# Minibinder mutants against a HesB/YadR/YfhF family protein

The target was a HesB/YadR/YfhF family protein from Bacilli.

Target sequence: MKFSVSTEAAKWFIDEFDLEPDAHVRFLTKIYGGIPTVYPDYYLGMSVGEKGDAIFKVVVENIIFYIDNRDAWLLDEYNLNIELRKDEVEYIFTKSEDK

Starting binder sequence: SNEQLKLREDIINLIKLVREQVAIAEKMGPKARARYLDERLDKWNDKANDKIPIIKKFEKMPGVDKEILEEHKDLIRELEAILQAAFDHVQANQ

Folding the sequences together gives this model.
């Protein structure tokens, strides 16, 4: 999958952020703090409640997880799969196959 | 290219704006400074994110001026250092 959130990861987000059904969780680019990515100077962040121009979107456990058009470049050459490992969310970037 | 020169100028101006606001915050006591910075960090990051996709586009273009592209990246690293320092202060003075 180009962009995915596992059921277990979605439940983690719900519990961690007290999310209500139909909440929006946006993943975005950060240049400080955040989660390391495969890109050396860029990190992954998240924001709750904001609706945007969702270019990648999945609905898992009634939560809308998305990446906005501004941040779509993160997935030009990579898939992003968000999973739960050892009680922590992992952000897994995997090189995409060309067409 | 003229587009690369304009982007360089835009990032320089963003850094200048951020440094001016940090300087305002430095006149405050530690907790007031932390609140001031915390209220602005997301906006500063958003402004940087308006520029980053353009840099990524240039990385893929044949014939781009590689020296200017490296300047773009160095300027983003400078901005990163400023925002990280602001964030560290916020965390230390919650």
């Amino acid at each position: 999958m180009k962009f995915s959130v596992s059921t277990e990861a979605a439940k983690w987000f719900i519990d961690e952020f007290d999310l209500e059904p139909d909440a929006h969780v946006r993943f975005l680019t950060k240049i400080y703090g955040g989660i390391p990515t495969v890109y050396p100077d860029y990190y992954l962040g998240m924001s709750v409640g904001e609706k945007g121009d969702a270019i990648f979107k999945v609905v898992v456990e009634n939560i809308i997880f998305y990446i906005d058009n501004r941040d779509a470049w993160l997935l030009d050459e990579y898939n992003l799969n968000i999973e739960l490992r050892k009680d922590e969310v992992e952000y897994i970037f995997t090189k995409s196959e060309d067409k | 290219s003229n587009e690369q020169l304009k982007l360089r100028e835009d990032i320089i101006n963003l850094i200048k704006l951020v440094r001016e606001q940090v300087a305002i915050a430095e006149k405050m006591g530690p907790k007031a400074r932390a609140r001031y910075l915390d209220e602005r960090l997301d906006k500063w990051n958003d402004k940087a994110n308006d520029k980053i996709p353009i840099i990524k586009k240039f990385e893929k273009m044949p014939g781009v001026d590689k020296e200017i592209l490296e300047e773009h990246k160095d300027l983003i690293r400078e901005l990163e250092a400023i925002l990280q320092a602001a964030f560290d202060h916020v965390q230390a003075n919650q």

All structures and binding outcomes described here were computed, and none was measured.

1. D46E likely made the binder neither tighter nor looser than the starting design. On the binder's second helix, Asp46 had formed a salt bridge with target Arg70. The longer glutamate lost that bridge and lay near the like charge of target Glu50, while binder Asn49 stopped touching Arg70. The contacts do not explain why this cost so little. The change was not kept.

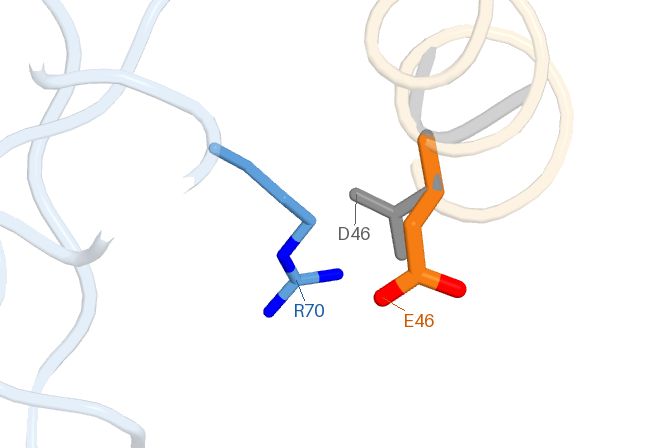
Close-up of D46E with target Arg70, showing the old side chain in gray, the new one in orange and the target in blue. Here and below, any dashes link polar atoms that lie close in one sampled model; some don't hold up in repeat predictions, and the text doesn't count them.

2. F87P was predicted to be far worse than the starting design. Phe87, on the binder's third helix, had rested against target Tyr32, whereas proline made no lasting contact. Binder Asn45 also lost Tyr32, and binder Asn49 lost its hydrogen bond to the backbone of target Thr29. Proline cannot donate a helical hydrogen bond, so it may have disturbed the helix and shifted the fit. Phe87 stayed.

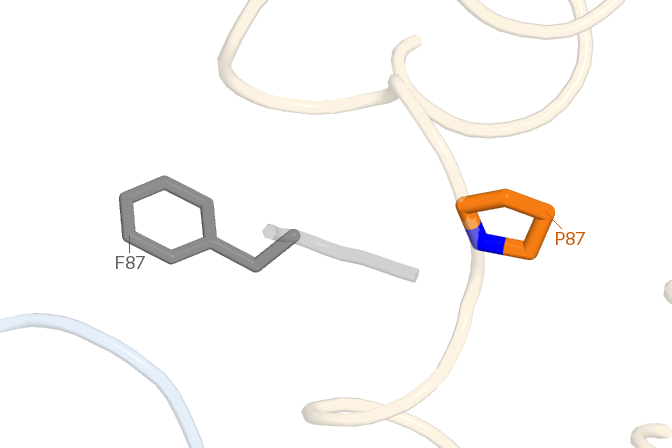
Close-up of F87P, with the old binder laid onto the new pose and no target residue near enough to draw.

3. With N45A, the modelled interaction was strongly disfavoured relative to the starting design. Asn45, on the binder's second helix, had hydrogen-bonded to the backbone of target Thr29 and Ile31 and lain against Lys30 and Tyr32. An alanine side chain cannot make such bonds, which probably explains why this mutant could not be placed reliably on the target. It was dropped.

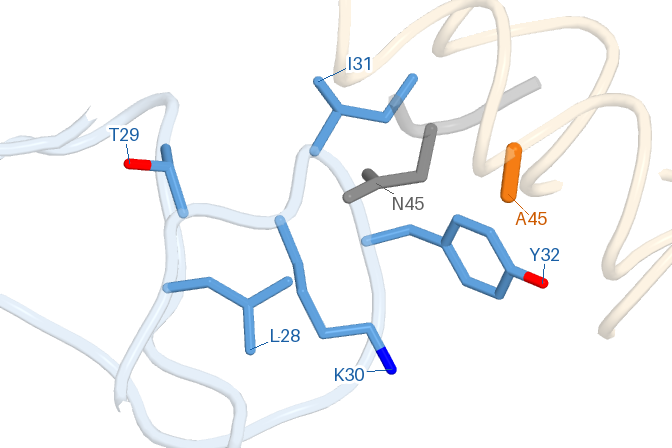
Close-up of N45A with target Leu28, Thr29, Lys30, Ile31 and Tyr32.

4. The I52Y mutant was predicted to bind far less tightly than the starting design. Ile52, on the binder's second helix, had nestled against target Tyr42 and Trp73. With tyrosine there, no dependable model of the complex emerged. The space beside these two rings may suit a compact hydrophobic side chain and leave too little room for another ring. Ile52 was retained.

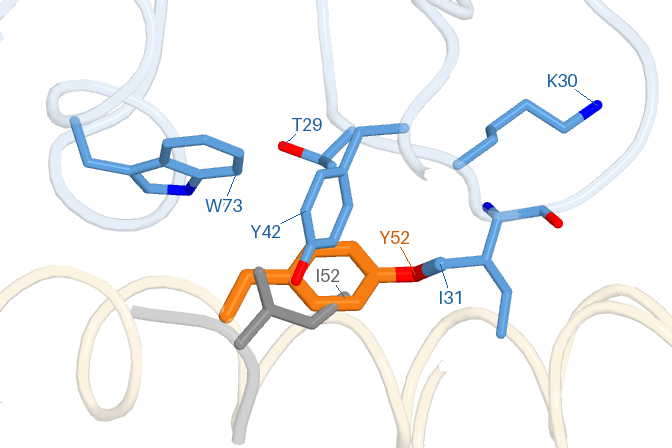
Close-up of I52Y with target Thr29, Lys30, Ile31, Tyr42 and Trp73.

5. N45Q likely made the binder looser than the starting design. Glutamine still touched target Lys30 and Tyr32 and bonded to the backbone of Ile31, but the bond to Thr29 was gone. Binder Leu41 also lost target Tyr32, and binder Gln84 lost its hydrogen bond to target Gly33. Together with the alanine mutant, this suggested that the site needs an amide at asparagine's exact reach. Asn45 stayed.

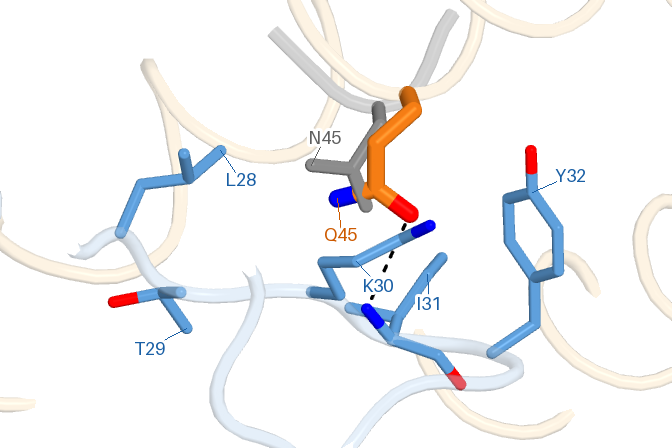
Close-up of N45Q with target Leu28, Thr29, Lys30, Ile31 and Tyr32.

6. L79N was computed to be about equivalent to the starting design. At this site on the binder's third helix, asparagine lay against target Ile31 as leucine had. Binder Ala48 gained contact with Ile31, while binder Gln84 came away from target Tyr32. A hydrophobic side chain thus appeared dispensable here, but the change was not carried forward.

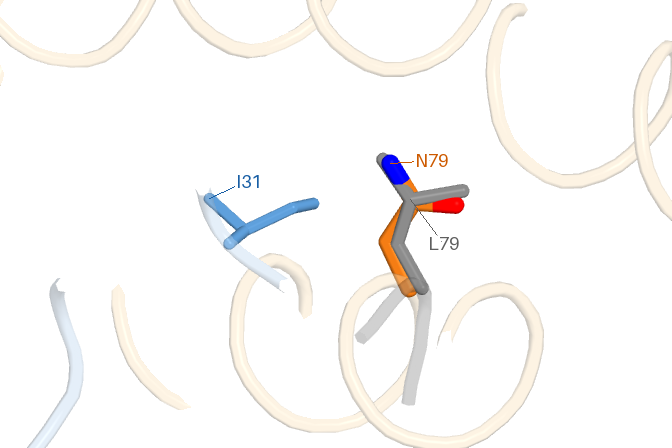
Close-up of L79N with target Ile31.

7. With N49Q/E80Y, predicted binding was strongly disfavoured relative to the starting design. On the binder's second helix, Gln49 exchanged asparagine's hydrogen bond to the backbone of target Thr29 for one to target Asp71. On the third, Tyr80 removed a negative charge near target Asp41 and extended its contact from Ile31 to Tyr32 and Tyr43. The lost backbone bond or the added bulk could have been responsible, and neither change was kept.

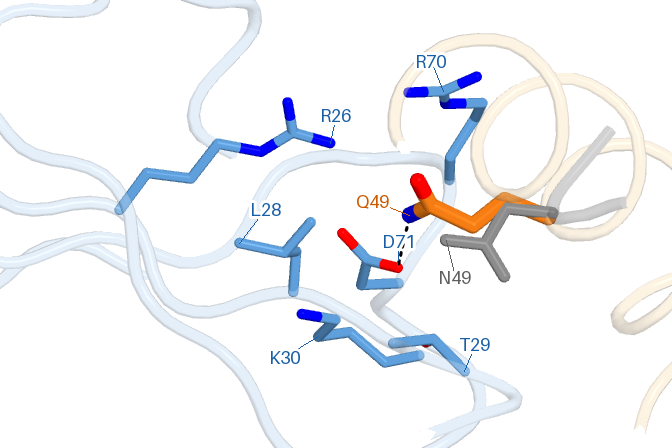
Close-up of N49Q with target Arg26, Leu28, Thr29, Lys30, Arg70 and Asp71.

8. The F87S mutant was expected to bind about as tightly as the starting design. Serine still touched target Tyr32, although binder Asn49 lost contact with target Arg70. The phenyl ring therefore seemed unnecessary, and the earlier proline result more likely reflected an effect on the backbone than the loss of the ring. Phe87 remained in place.

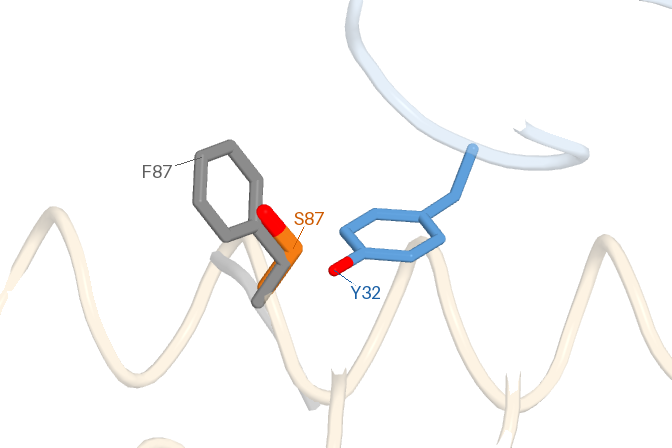
Close-up of F87S with target Tyr32.

9. L79I likely gave a looser binder than the starting design. Isoleucine kept the contact with target Ile31, and binder Gln84 no longer lay against target Tyr32. That same loss had been harmless with L79N, so the contacts alone do not explain the result. Branching close to the backbone may fit this helical site less well than leucine or asparagine. The change was dropped.

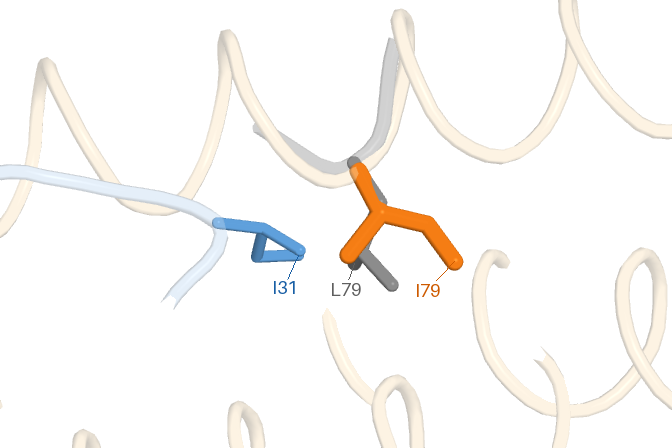
Close-up of L79I with target Ile31.

10. K56V/L83I was predicted to be roughly level with the starting design. Lys56, on the binder's second helix, had lain along target Tyr42 and Trp73, and the shorter valine reached only Trp73. On the third helix, Ile83 kept leucine's contacts with target Ile31 and Tyr32, and binder Ala48 also met Ile31. Both changes may have been mild, or their effects may have cancelled. Neither was kept.

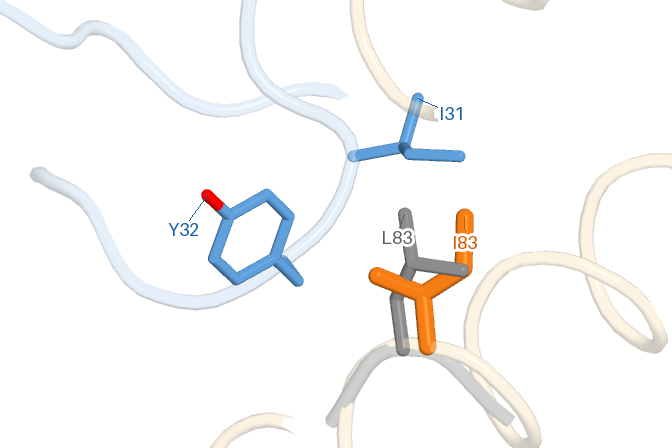
Close-up of L83I with target Ile31 and Tyr32.

11. With P53D, the computed interaction was heavily disfavoured relative to the starting design. Pro53, on the binder's second helix, had sat against target Arg70 and Trp73, and the mutant yielded no trustworthy bound arrangement. Although aspartate can pair with arginine, partly burying a charge beside the tryptophan ring may have cost more than any pairing returned. The change was discarded.

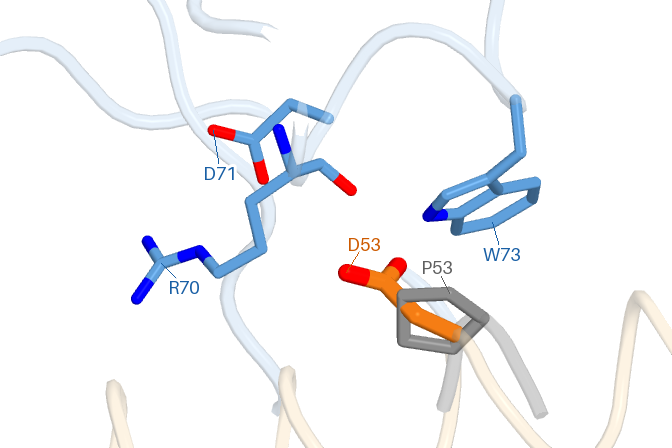
Close-up of P53D, with the mutant laid onto the earlier design's pose, beside target Arg70, Asp71 and Trp73.

12. The N49E mutant was predicted to bind more tightly than the starting design. Glutamate gave up the hydrogen bond to the backbone of target Thr29 but formed salt bridges with target Arg26 and Arg70, and lay against Leu28 and Asp71. Binder Ala48 gained contact with target Ile31. Pairing with the arginines apparently outweighed the nearby like charge of Asp71. This mutant became the best design so far.

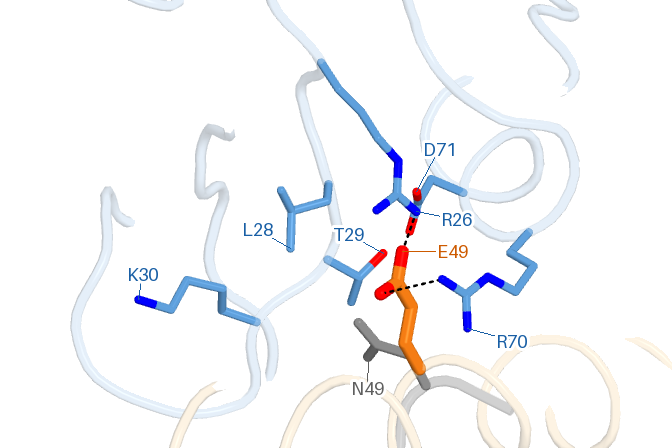
Close-up of N49E with target Arg26, Leu28, Thr29, Lys30, Arg70 and Asp71.

13. E49Q likely made the binder much looser than the best design so far. Glutamine has nearly the shape of glutamate but cannot form its salt bridges with target Arg26 and Arg70, and the mutant had no reliable placement on the target. A side chain this long seemed to need a negative charge to be useful here. Glu49 was retained.

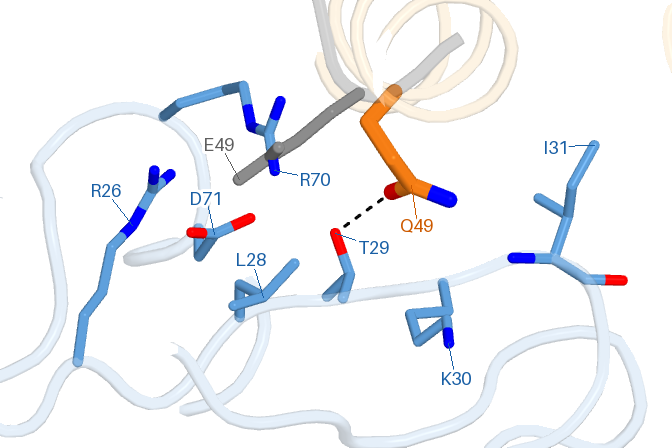
Close-up of E49Q with target Arg26, Leu28, Thr29, Lys30, Ile31, Arg70 and Asp71.

14. E80F/F87Y was computed to be far worse than the best design so far. Binder Phe80 shed the like charge near target Asp41 and spread over target Ile31, Tyr32 and Tyr43. Binder Tyr87 kept Tyr32 but lost the contact that Phe87 had by then made with target Gly33, and binder Glu49 lost target Leu28. Both mutants with a ring at position 80 fared poorly, which hinted at crowding, though neither isolated that change. The pair was dropped.

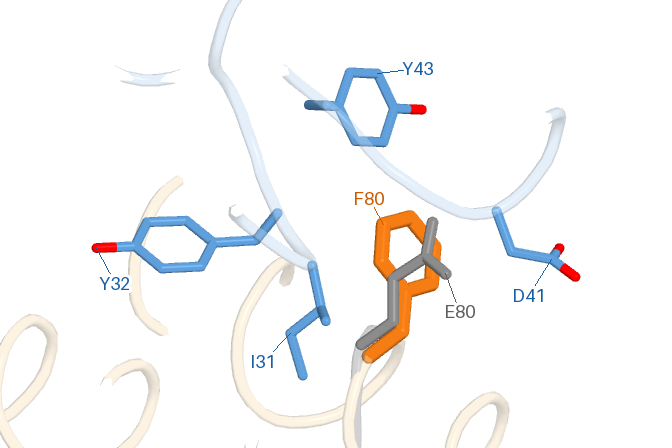
Close-up of E80F with target Ile31, Tyr32, Asp41 and Tyr43.

15. With L83I alone, predicted binding was strongly disfavoured relative to the best design so far. Isoleucine still touched target Ile31 and Tyr32, but binder Glu49 lost target Leu28 and binder Gln84 lost Tyr32. The same change had been tolerated alongside K56V when position 49 was asparagine, so its effect seemed to depend on the rest of the interface. Leu83 stayed.

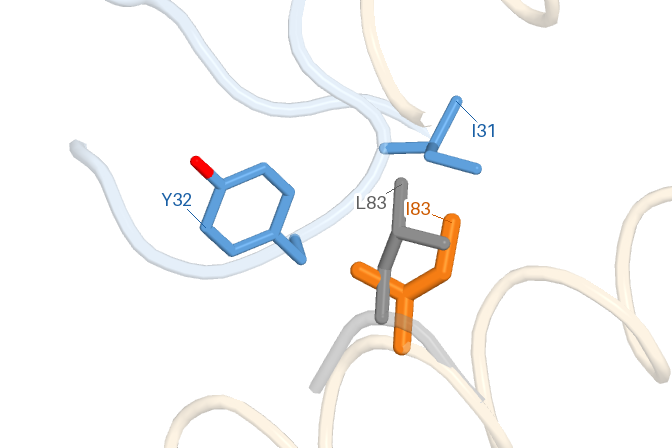
Close-up of L83I with target Ile31 and Tyr32.

16. The K56E/L79F mutant was expected to bind far less tightly than the best design so far. Binder Glu56 kept target Trp73 but lost Tyr42, while binder Phe79 touched target Ile31 as leucine had. Target Arg70 lost both a backbone hydrogen bond with binder Asp46 and its contact with binder Pro53. The reversed charge or the larger ring may have shifted the binder, but their effects could not be separated. Neither was kept.

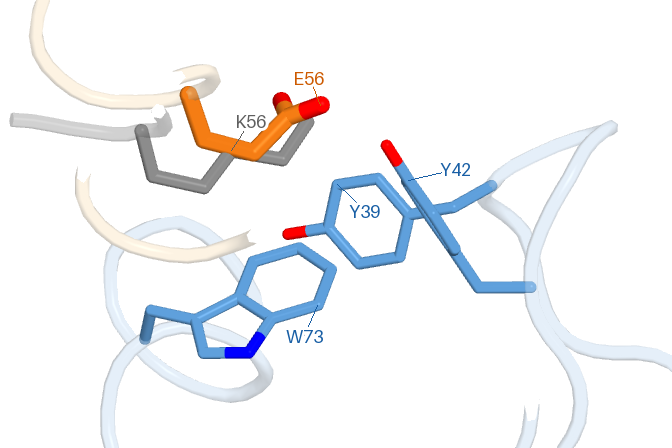
Close-up of K56E with target Tyr39, Tyr42 and Trp73.

17. E49S/P53A likely made the binder tighter than the best design so far. Binder Ser49 gave up the salt bridges but restored the hydrogen bond to the backbone of target Thr29, stayed against Arg70 and removed the like charge near Asp71. Binder Ala53 kept target Arg70 and lost Trp73. Alanine generally suits a helix better than proline, so either change or both may have helped. Both were carried forward.

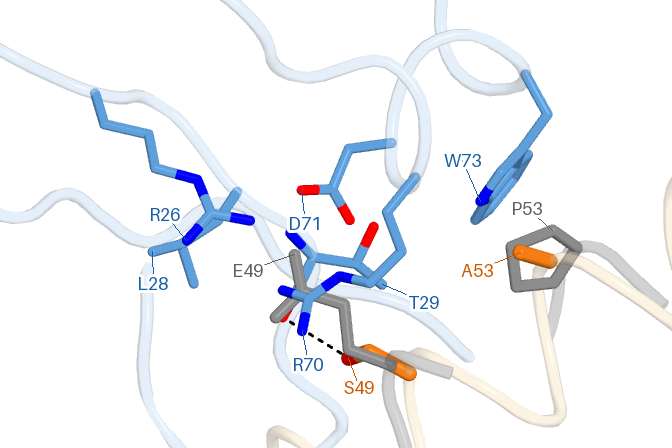
Close-up of E49S/P53A with target Arg26, Leu28, Thr29, Arg70, Asp71 and Trp73.

18. E80G was predicted to be better than the best design so far. Binder Glu80 had rested on target Ile31 while holding its negative charge close to target Asp41. Glycine only grazed target Ile31 and Tyr32. The gain plausibly came from removing the repulsion without adding the bulk of tyrosine or phenylalanine. The change was kept.

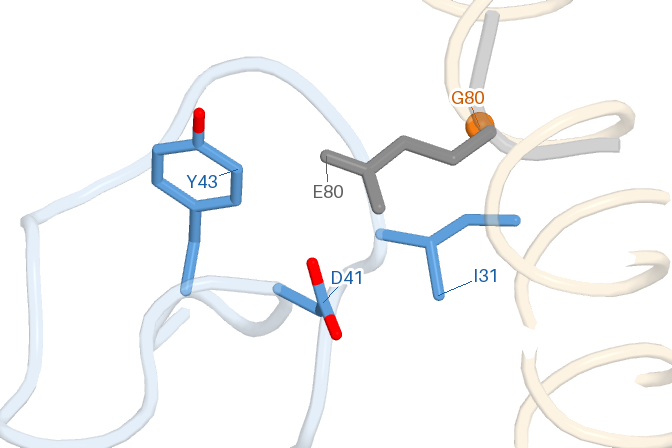
Close-up of E80G with target Ile31, Asp41 and Tyr43.

The best design overall was mutant 18, which differed from the start by N49S/P53A/E80G. It was predicted to bind far better than the starting design, and its interface was modelled with confidence.

Final binder sequence: SNEQLKLREDIINLIKLVREQVAIAEKMGPKARARYLDERLDKWNDKASDKIAIIKKFEKMPGVDKEILEEHKDLIRELGAILQAAFDHVQANQ

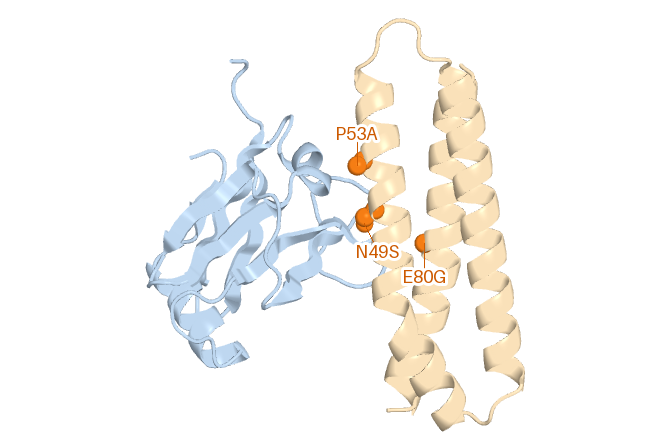
The whole final complex, with the target in pale blue, the binder in pale orange and the side chains that differ from the start as orange spheres.

Against this target, the predictions favoured a second helix that hydrogen-bonds to the target's backbone through short polar side chains. Binder Asn45 reached target Thr29 and Ile31, and neither alanine nor glutamine could replace it. At binder position 49, the preferred choices were serine bonding to Thr29, tested only together with Ala53, or glutamate pairing with the target's arginines. Further along, binder Ile52 and Lys56 covered target Tyr42 and Trp73, with a small uncharged residue at position 53 beside target Arg70. Complementary charges surrounded these contacts in the final model: binder Asp46 and Asp50 paired with target Arg70, binder Lys60 with target Asp76, and binder Arg77 with target Asp41. Of these, only Asp46 was varied, and losing its bridge had little predicted effect.

The other main patch was the target loop at Ile31 and Tyr32, which met binder Leu41, Ala48, Leu79, Leu83, Gln84 and Phe87. Here the predictions favoured leucine over isoleucine at binder position 79 and, in the Glu49 design, at 83. They tolerated asparagine at 79 and serine at 87, and preferred glycine to glutamate at 80, next to target Asp41. They argued against tyrosine at binder position 52, aspartate at 53, glutamine at 49, proline at 87 and, less certainly, an aromatic ring at 80.